The target is a DUF222 domain-containing protein from Actinomycetota, possibly a single domain of it.

Target sequence: MRRRAKPLRHRAAVPDPVPDPVPDPVPGPVPDAHAALVDAARVLADGVVAALPGWVERCVVGVLADAGRPVDAATLDAARSAGRVAADEVGARVRALLSLDVDAQPTGPLALVRSAVRYPTDVLRAAGVPPRARDRVAADLHPEDIYDLVPSSFADLDPALREPGIVWGATKAHVVLRRRRAEGRR

Starting minibinder: MLEKVEELAREILESLILFMILIGDSDSEVWIERDEDGDYVIHVEIVTDSDPEDPLFLGFGVYLVKLTERFNRRNPDLKVSLDYDVKNRRR

The two are predicted to dock like this:
Amino acid sequence: MRRRAKPLRHRAAVPDPVPDPVPDPVPGPVPDAHAALVDAARVLADGVVAALPGWVERCVVGVLADAGRPVDAATLDAARSAGRVAADEVGARVRALLSLDVDAQPTGPLALVRSAVRYPTDVLRAAGVPPRARDRVAADLHPEDIYDLVPSSFADLDPALREPGIVWGATKAHVVLRRRRAEGRR
Amino acid sequence: MLEKVEELAREILESLILFMILIGDSDSEVWIERDEDGDYVIHVEIVTDSDPEDPLFLGFGVYLVKLTERFNRRNPDLKVSLDYDVKNRRR
């Protein structure tokens, strides 16, 4: 299913019939439509919360590997326990963030991920793993992330960057300002 | 004006980071375009090995629409729309 770059037929005067205000209305209680929207939001939040324990474990295992340290059973057990605690303690904030009531959000998404850094960090400190070497800008902005587990955000970007964005492992995400000519073609 | 639209795009990017913890196998791109009427469009493209019809992507789309609606309520001089597309990497 693909519908990007649809070049088609819209030209008439208006490519889009002036849609109504783009409301995606979740307006009145239309039981089926509203319930479907609520369910979709819940599925998303559940999935993110369920992913937190694996993330904590991967962080611990990855740092140990980079440090040339074995993953002994006690440390792995501690990582798994910290992951369950993270899901419990961070999970409520994930659900609040991803709820349909976006006006009541208590925190932003990146700040929430940063607040979860302590869970793998505490395990690694208890295992005696030395802090990672970090560049000075990152260390100043995120002093608590001594193992450099969380990527930079737009707020961390240096004016010398050519385009704003965040790159994280195999995932790429960036914001690029693109201006279309008046014709918008080509 | 553009600076405010960039703030929304940044919030969308940060939400994608949180979502990517969940799915791990996706790439994403966000960009801003000004259409022929002078209104801003934020494009979000996710490329995944998973089924693009998975309810998780629907839920994320709903969330992004809500963020965009909030932005428009807070910035009534602007009329930003969201173009959200999820596609399968295999084809």
């Amino acid at each position: 299913m693909r519908r990007r770059a649809k070049p088609l037929r819209h030209r008439a005067a208006v490519p889009d019939p002036v849609p109504d205000p783009v409301p995606d209305p979740v307006p009145g209680p239309v039981p089926d439509a509203h319930a479907a929207l609520v369910d979709a939001a819940r599925v998303l939040a559940d999935g993110v919360v369920a992913a937190l324990p694996g993330w904590v474990e991967r962080c611990v295992v990855g740092v140990l590997a980079d440090a040339g340290r074995p993953v002994d059973a006690a440390t792995l057990d501690a990582a798994r326990s910290a992951g369950r605690v993270a899901a419990d303690e961070v999970g409520a904030r994930v659900r609040a963030l991803l709820s349909l009531d976006v006006d009541a959000q208590p925190t932003g998404p990146l700040a929430l991920v940063r607040s979860a850094v302590r869970y793998p960090t505490d395990v690694l400190r208890a295992a005696g793993v030395p802090p990672r070497a970090r560049d000075r800008v990152a260390a100043d902005l995120h002093p608590e992330d001594i193992y450099d587990l969380v990527p930079s955000s737009f707020a961390d970007l240096d004016p010398a960057l050519r385009e704003p964005g965040i790159v994280w492992g195999a995932t790429k995400a960036h914001v690029v300002l693109r201006r279309r000519r008046a014709e918008g073609r080509r | 004006m553009l600076e405010k639209v960039e703030e929304l795009a940044r919030e969308i990017l940060e939400s994608l980071i949180l979502f990517m913890i969940l799915i791990g196998d996706s790439d994403s791109e966000v960009w801003i375009e000004r259409d022929e009427d002078g209104d801003y469009v934020i494009h979000v493209e996710i490329v995944t090995d998973s089924d693009p019809e998975d309810p998780l992507f629907l839920g994320f789309g709903v969330y992004l629409v809500k963020l965009t609606e909030r932005f428009n309520r807070r910035n009534p001089d602007l009329k930003v729309s969201l173009d959200y597309d999820v596609k399968n990497r295999r084809r």

All structures and binding outcomes here are computational predictions, and none was measured.

## Design 1: G59L

G59, in the binder's second helix, only grazed target A40 and L44. With leucine there, computed binding went down sharply. The model could not place the variant with confidence, so there were no new contacts to read. Glycine lets a helix lie very close to its partner, and a large side chain probably had too little room.

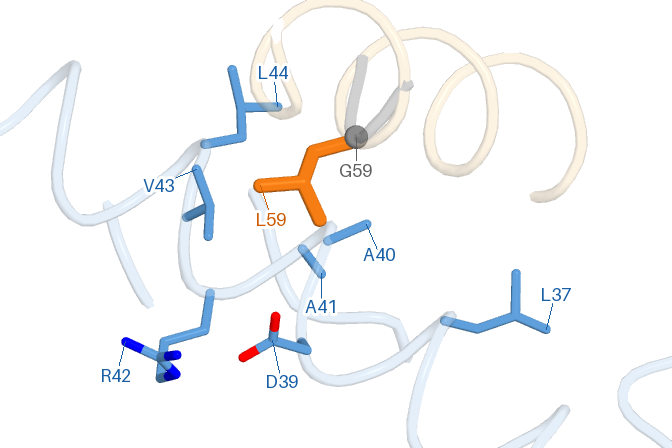
G59L overlaid on the earlier pose near target A40, V43 and L44, with the old side chain gray, the new one orange and target residues blue. These views use one predicted model apiece and draw its polar contacts as dashes; the discussion ignores those that don't recur across predictions.

## Design 2: M20K

M20, in the binder's first helix, rested against target T171. Lysine was predicted to strengthen binding, and this design became the incumbent.

The binder shifted, and K20 lay against target W168, while binder I21 lost W168 and binder L13 lost target A173. Lysine can lay its hydrocarbon stem along an aromatic ring and keep its charge in water, which may suit this spot. With the whole pose moving, though, the gain cannot be pinned on that contact.

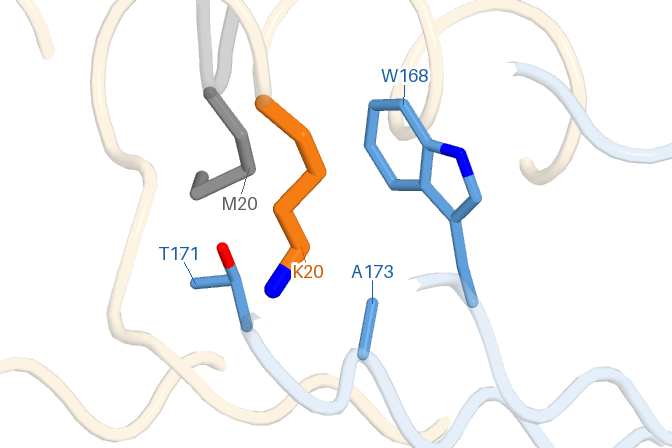
M20K with target W168, T171 and A173.

## Design 3: G24P

G24, in the loop after the binder's first helix, made only glancing contact with target T171. The proline variant was far less likely to bind, by the model, and had no reliable placement. Proline restricts a backbone that glycine leaves flexible, but the contacts do not show whether that was the trouble.

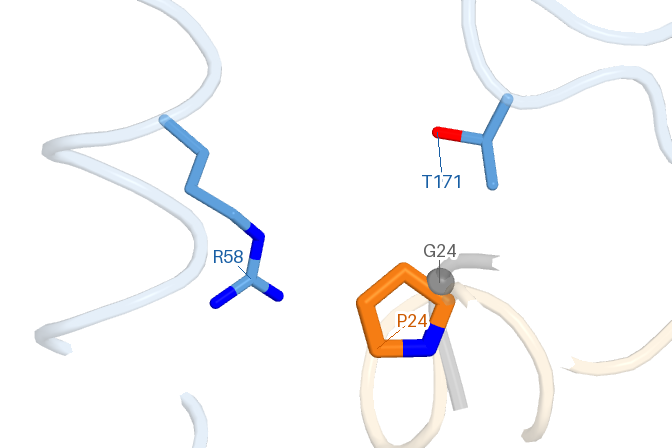
G24P overlaid on the earlier pose, with target R58 and T171.

## Design 4: A9Y

Binder A9, in the first helix, just brushed target L177. Tyrosine was expected to hurt binding badly, and no trustworthy complex emerged. The ring may have been too large for the space between the helix and this stretch of the target. A light contact does not necessarily mean there is a cavity to fill.

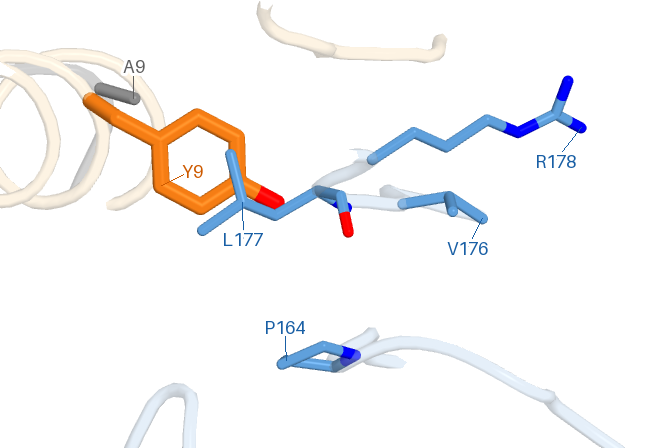
A9Y overlaid on the earlier pose, near target P164, V176, L177 and R178.

## Design 5: R10S/E33D

In the incumbent, R10 of the first helix leaned on target F154, while E33 of the first strand had no consistent partner. Together the replacements left computed binding about level, and neither was kept.

Neither new residue held a lasting target contact. As the pose moved, binder L13 lost target F154, L18 lost target L98 and K20 lost target W168, while binder A9 and V30 both settled against target L177. The gains may have offset the losses, and R10 appeared dispensable in this pairing.

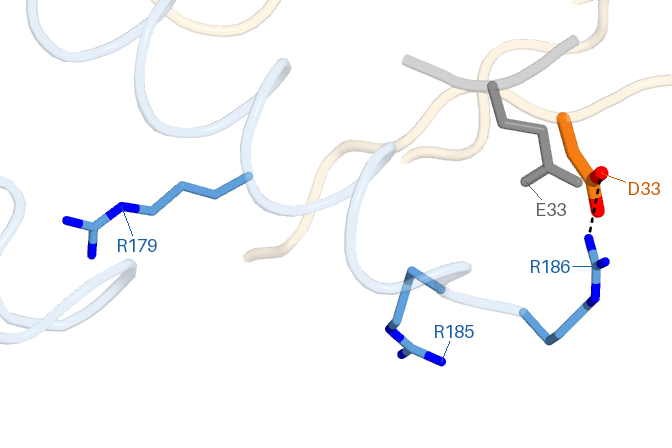
E33D with target R179, R185 and R186.

## Design 6: L82Q

L82, in the binder's third strand, had no regular contact with the target. Glutamine made no real difference to predicted binding and was not carried forward. Q82 came only faintly into contact with target A5, so the position probably contributes little to the interface.

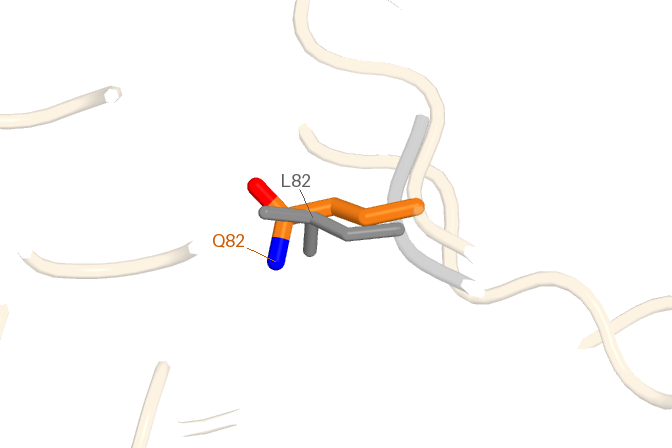
L82Q, with no target residue near enough to be drawn.

## Design 7: L22M

L22, in the binder's first helix, sat against target G47, V48 and A51. The methionine design was about equal by the score, so the incumbent stayed.

M22 kept V48 and A51 but not G47. The pose shifted, with binder I17 and K20 losing target W168 and binder I21 losing A51. This greasy patch seemed to accept either hydrophobic side chain, probably because the two are similar in size.

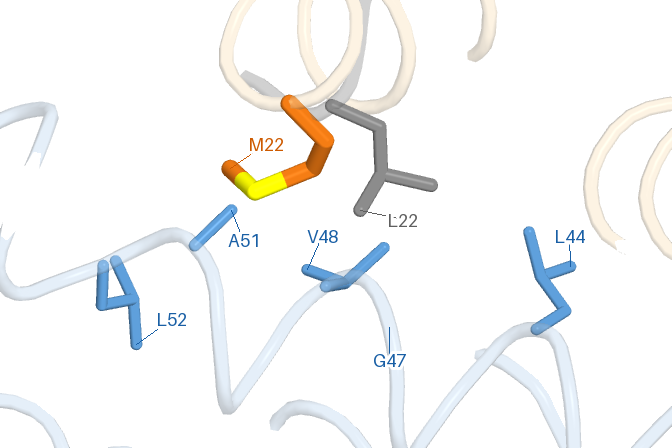
L22M with target L44, G47, V48, A51 and L52.

## Design 8: G59M

Binder G59 still lay in light contact with target A40 and L44. Methionine was predicted to weaken binding and was dropped.

M59 did nestle against target A40 and V43, but binder L56 lost V43 and binder I32 lost a backbone hydrogen bond to target R178. Both large replacements at position 59 thus fared poorly, which suggests crowding. The flexible methionine may have done less harm than branched leucine because it could bend aside.

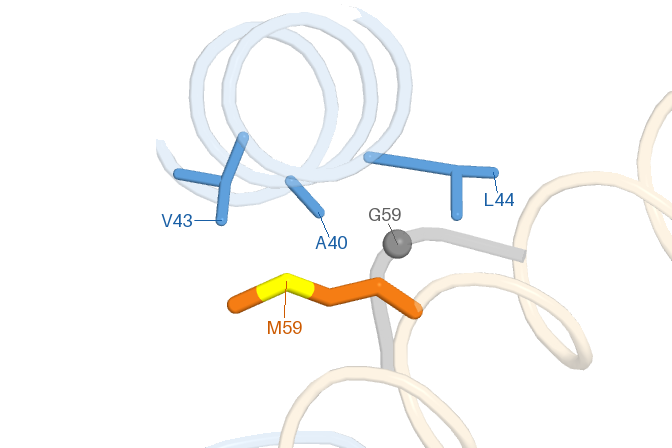
G59M with target A40, V43 and L44.

## Design 9: E53Q/V80S

E53 and V80 were both binder loop residues without a steady target partner. Computed binding hardly moved when they were replaced, and the incumbent stood. The pose shifted, but Q53 and S80 also stayed out of regular contact. Removing a charge and a small hydrophobic group away from the interface apparently mattered little.

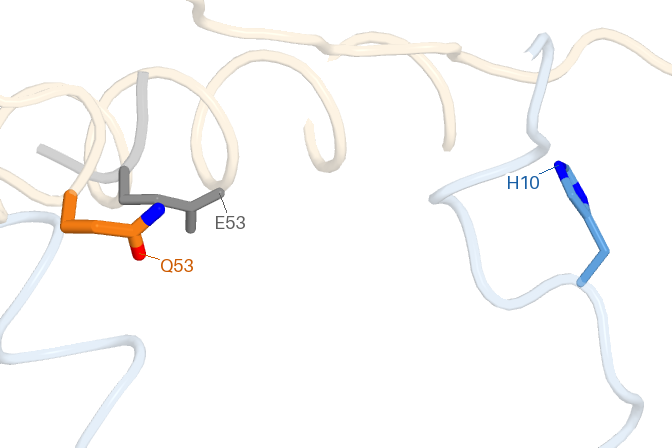
E53Q with target H10.

## Design 10: E29Y/V80F

E29, in the binder's first strand, formed a salt bridge with target R178, while loop residue V80 had no persistent contact. The design was inferior by the score and was set aside.

Y29 lay against target H174, and F80 only skimmed target R9. In the altered pose, binder R74 lost its salt bridge to target D103 and binder L18 lost target L98. Giving up charge pairs is a plausible cost, although neither replacement was tested alone.

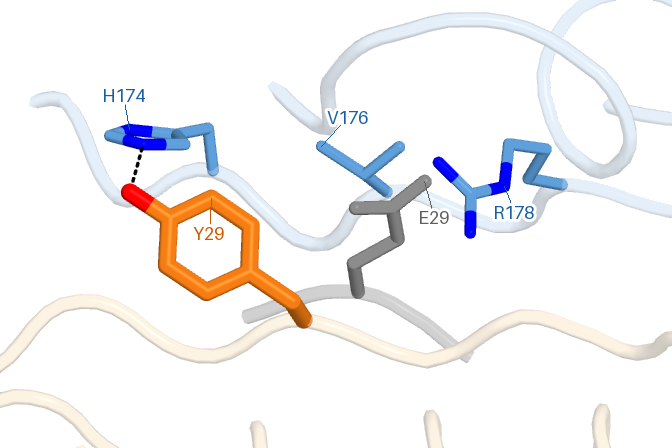
E29Y with target H174, V176 and R178.

## Design 11: L18I/K79D

L18, in the binder's first helix, filled a hydrophobic pocket lined by target V48, L98, P109, L112 and V113. Loop residue K79 made no stable target contact. Computed binding fell steeply, and the model found no dependable pose.

L18I is the natural suspect, since isoleucine branches next to the backbone and may not reach into the pocket as leucine does. The charge reversal at position 79 could also have contributed.

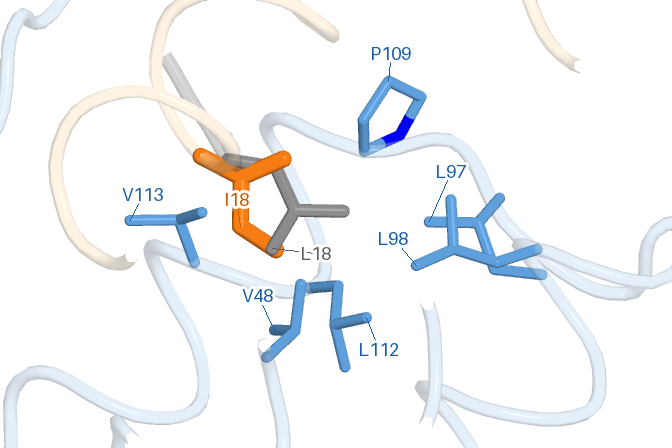
L18I overlaid on the earlier pose, among target V48, L98, P109, L112 and V113.

## Design 12: I17E/E45Q

I17, also in the first helix, was enclosed by target L110, V113, P151, I166 and W168. E45, in the binder's second strand, had no consistent partner. The pair was predicted to weaken binding greatly, leaving the binder's placement uncertain.

Burying a carboxylate among nonpolar side chains strips it of water and offers nothing in return. That makes I17E the likelier cause, though it was not separated from E45Q.

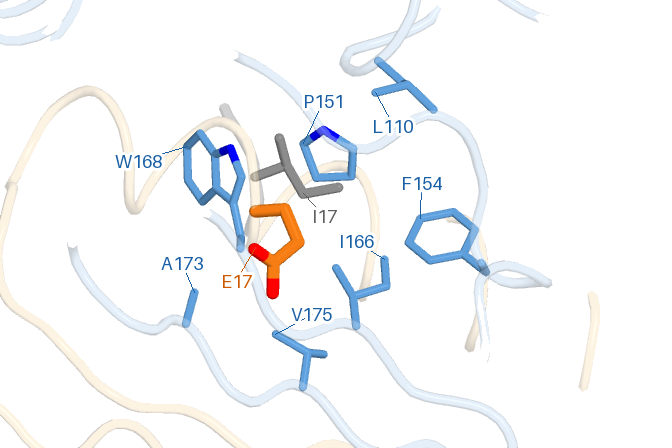
I17E overlaid on the earlier pose, among target L110, P151, I166 and W168.

## Design 13: E14Y

Binder E14, in the first helix, lay against target P109 and L110. With tyrosine, the design was much less likely to bind, by the model.

Y14 touched the same residues, but the binder moved. Its L2 gained target L177, while L18 lost target L98, W31 lost target R178 and I21 lost a backbone hydrogen bond to target R58. The bulky ring may have pushed the helix out of its preferred seat.

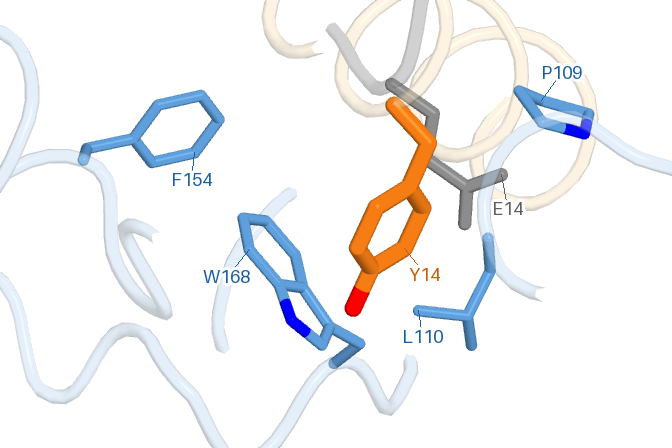
E14Y with target P109, L110, F154 and W168.

## Design 14: L16M/V30W

L16, in the binder's first helix, lightly touched target V175. V30, in the first strand, made backbone hydrogen bonds with target V176 and R178. The two replacements were expected to hurt binding and were not kept.

M16 grazed target L157, and W30 leaned on target F154 and V175 without the backbone bonds. The pose changed, separating binder L13 from V175 and K20 from target W168, and breaking I21's backbone bond to target R58. Tryptophan may have pried the paired backbones apart, but a role for L16M cannot be excluded.

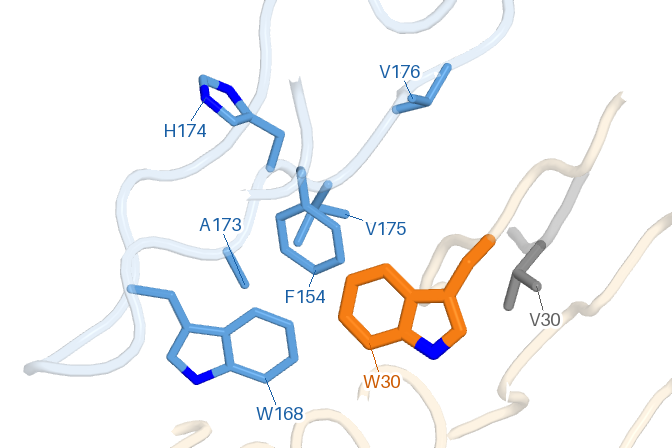
V30W with target F154, H174, V175 and V176.

## Design 15: G24P/L56A

Binder loop residue G24 was in marginal contact with target T171, and L56 of the second helix rested on target V43. Computed binding went up, and this design became the incumbent.

P24 lay against target R58, A56 only brushed target V43 and L44, and binder K20 lost target W168. G24P alone had fared very poorly on the same background, so L56A made the difference between those two designs. A smaller side chain may have let the binder settle in a way that accommodated proline. L56A was never tried alone, so whether proline added anything is unknown.

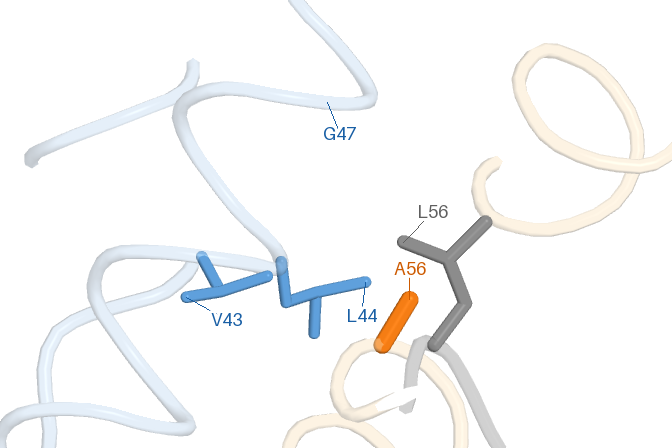
L56A with target V43, L44 and G47.

## The final design and the target's preferences

The best design overall carried M20K/G24P/L56A. It was far superior to the start by the score, with a confidently predicted interface.

Final sequence: MLEKVEELAREILESLILFKILIPDSDSEVWIERDEDGDYVIHVEIVTDSDPEDPAFLGFGVYLVKLTERFNRRNPDLKVSLDYDVKNRRR

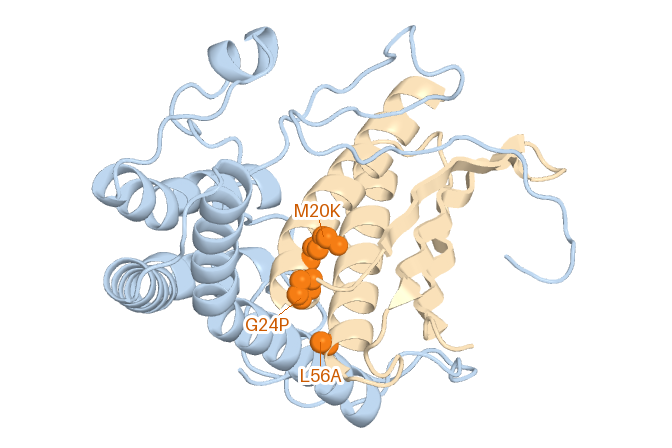
The final complex, with the target pale blue, the binder pale orange and side chains that differ from the start as orange spheres.

The predictions favor a hydrophobic face on the binder's first helix. L13 met target I166 and V175, I17 met target L110, P151 and W168, and L18 filled the pocket at target V48, L98, P109 and V113. Binder F19, I21 and L22 extended that face along the target helix from L44 to W55, with methionine tolerated at 22. At its margins, the model preferred lysine to methionine at 20 and glutamate to tyrosine at 14, where E14 hydrogen-bonded to target S153.

The binder's first strand is best kept paired with the target, with V30 bonding to the backbone of target V176 and E29 supplying an acid for target R178. On the second helix, binder L58, F60 and V62 covered target A40, L44 and L37, respectively. Binder Y63 and R70 combined contact with target V102 and hydrogen bonds to target Q105, while R73 and R74 supplied positive charge for target D103.

The predictions argue against added bulk at binder positions 9, 14 and 59, and against proline at 24 unless paired with alanine at 56. Less certainly, because these came in pairs, they disfavor a charge at 17, isoleucine at 18 and aromatic residues at 29 or 30.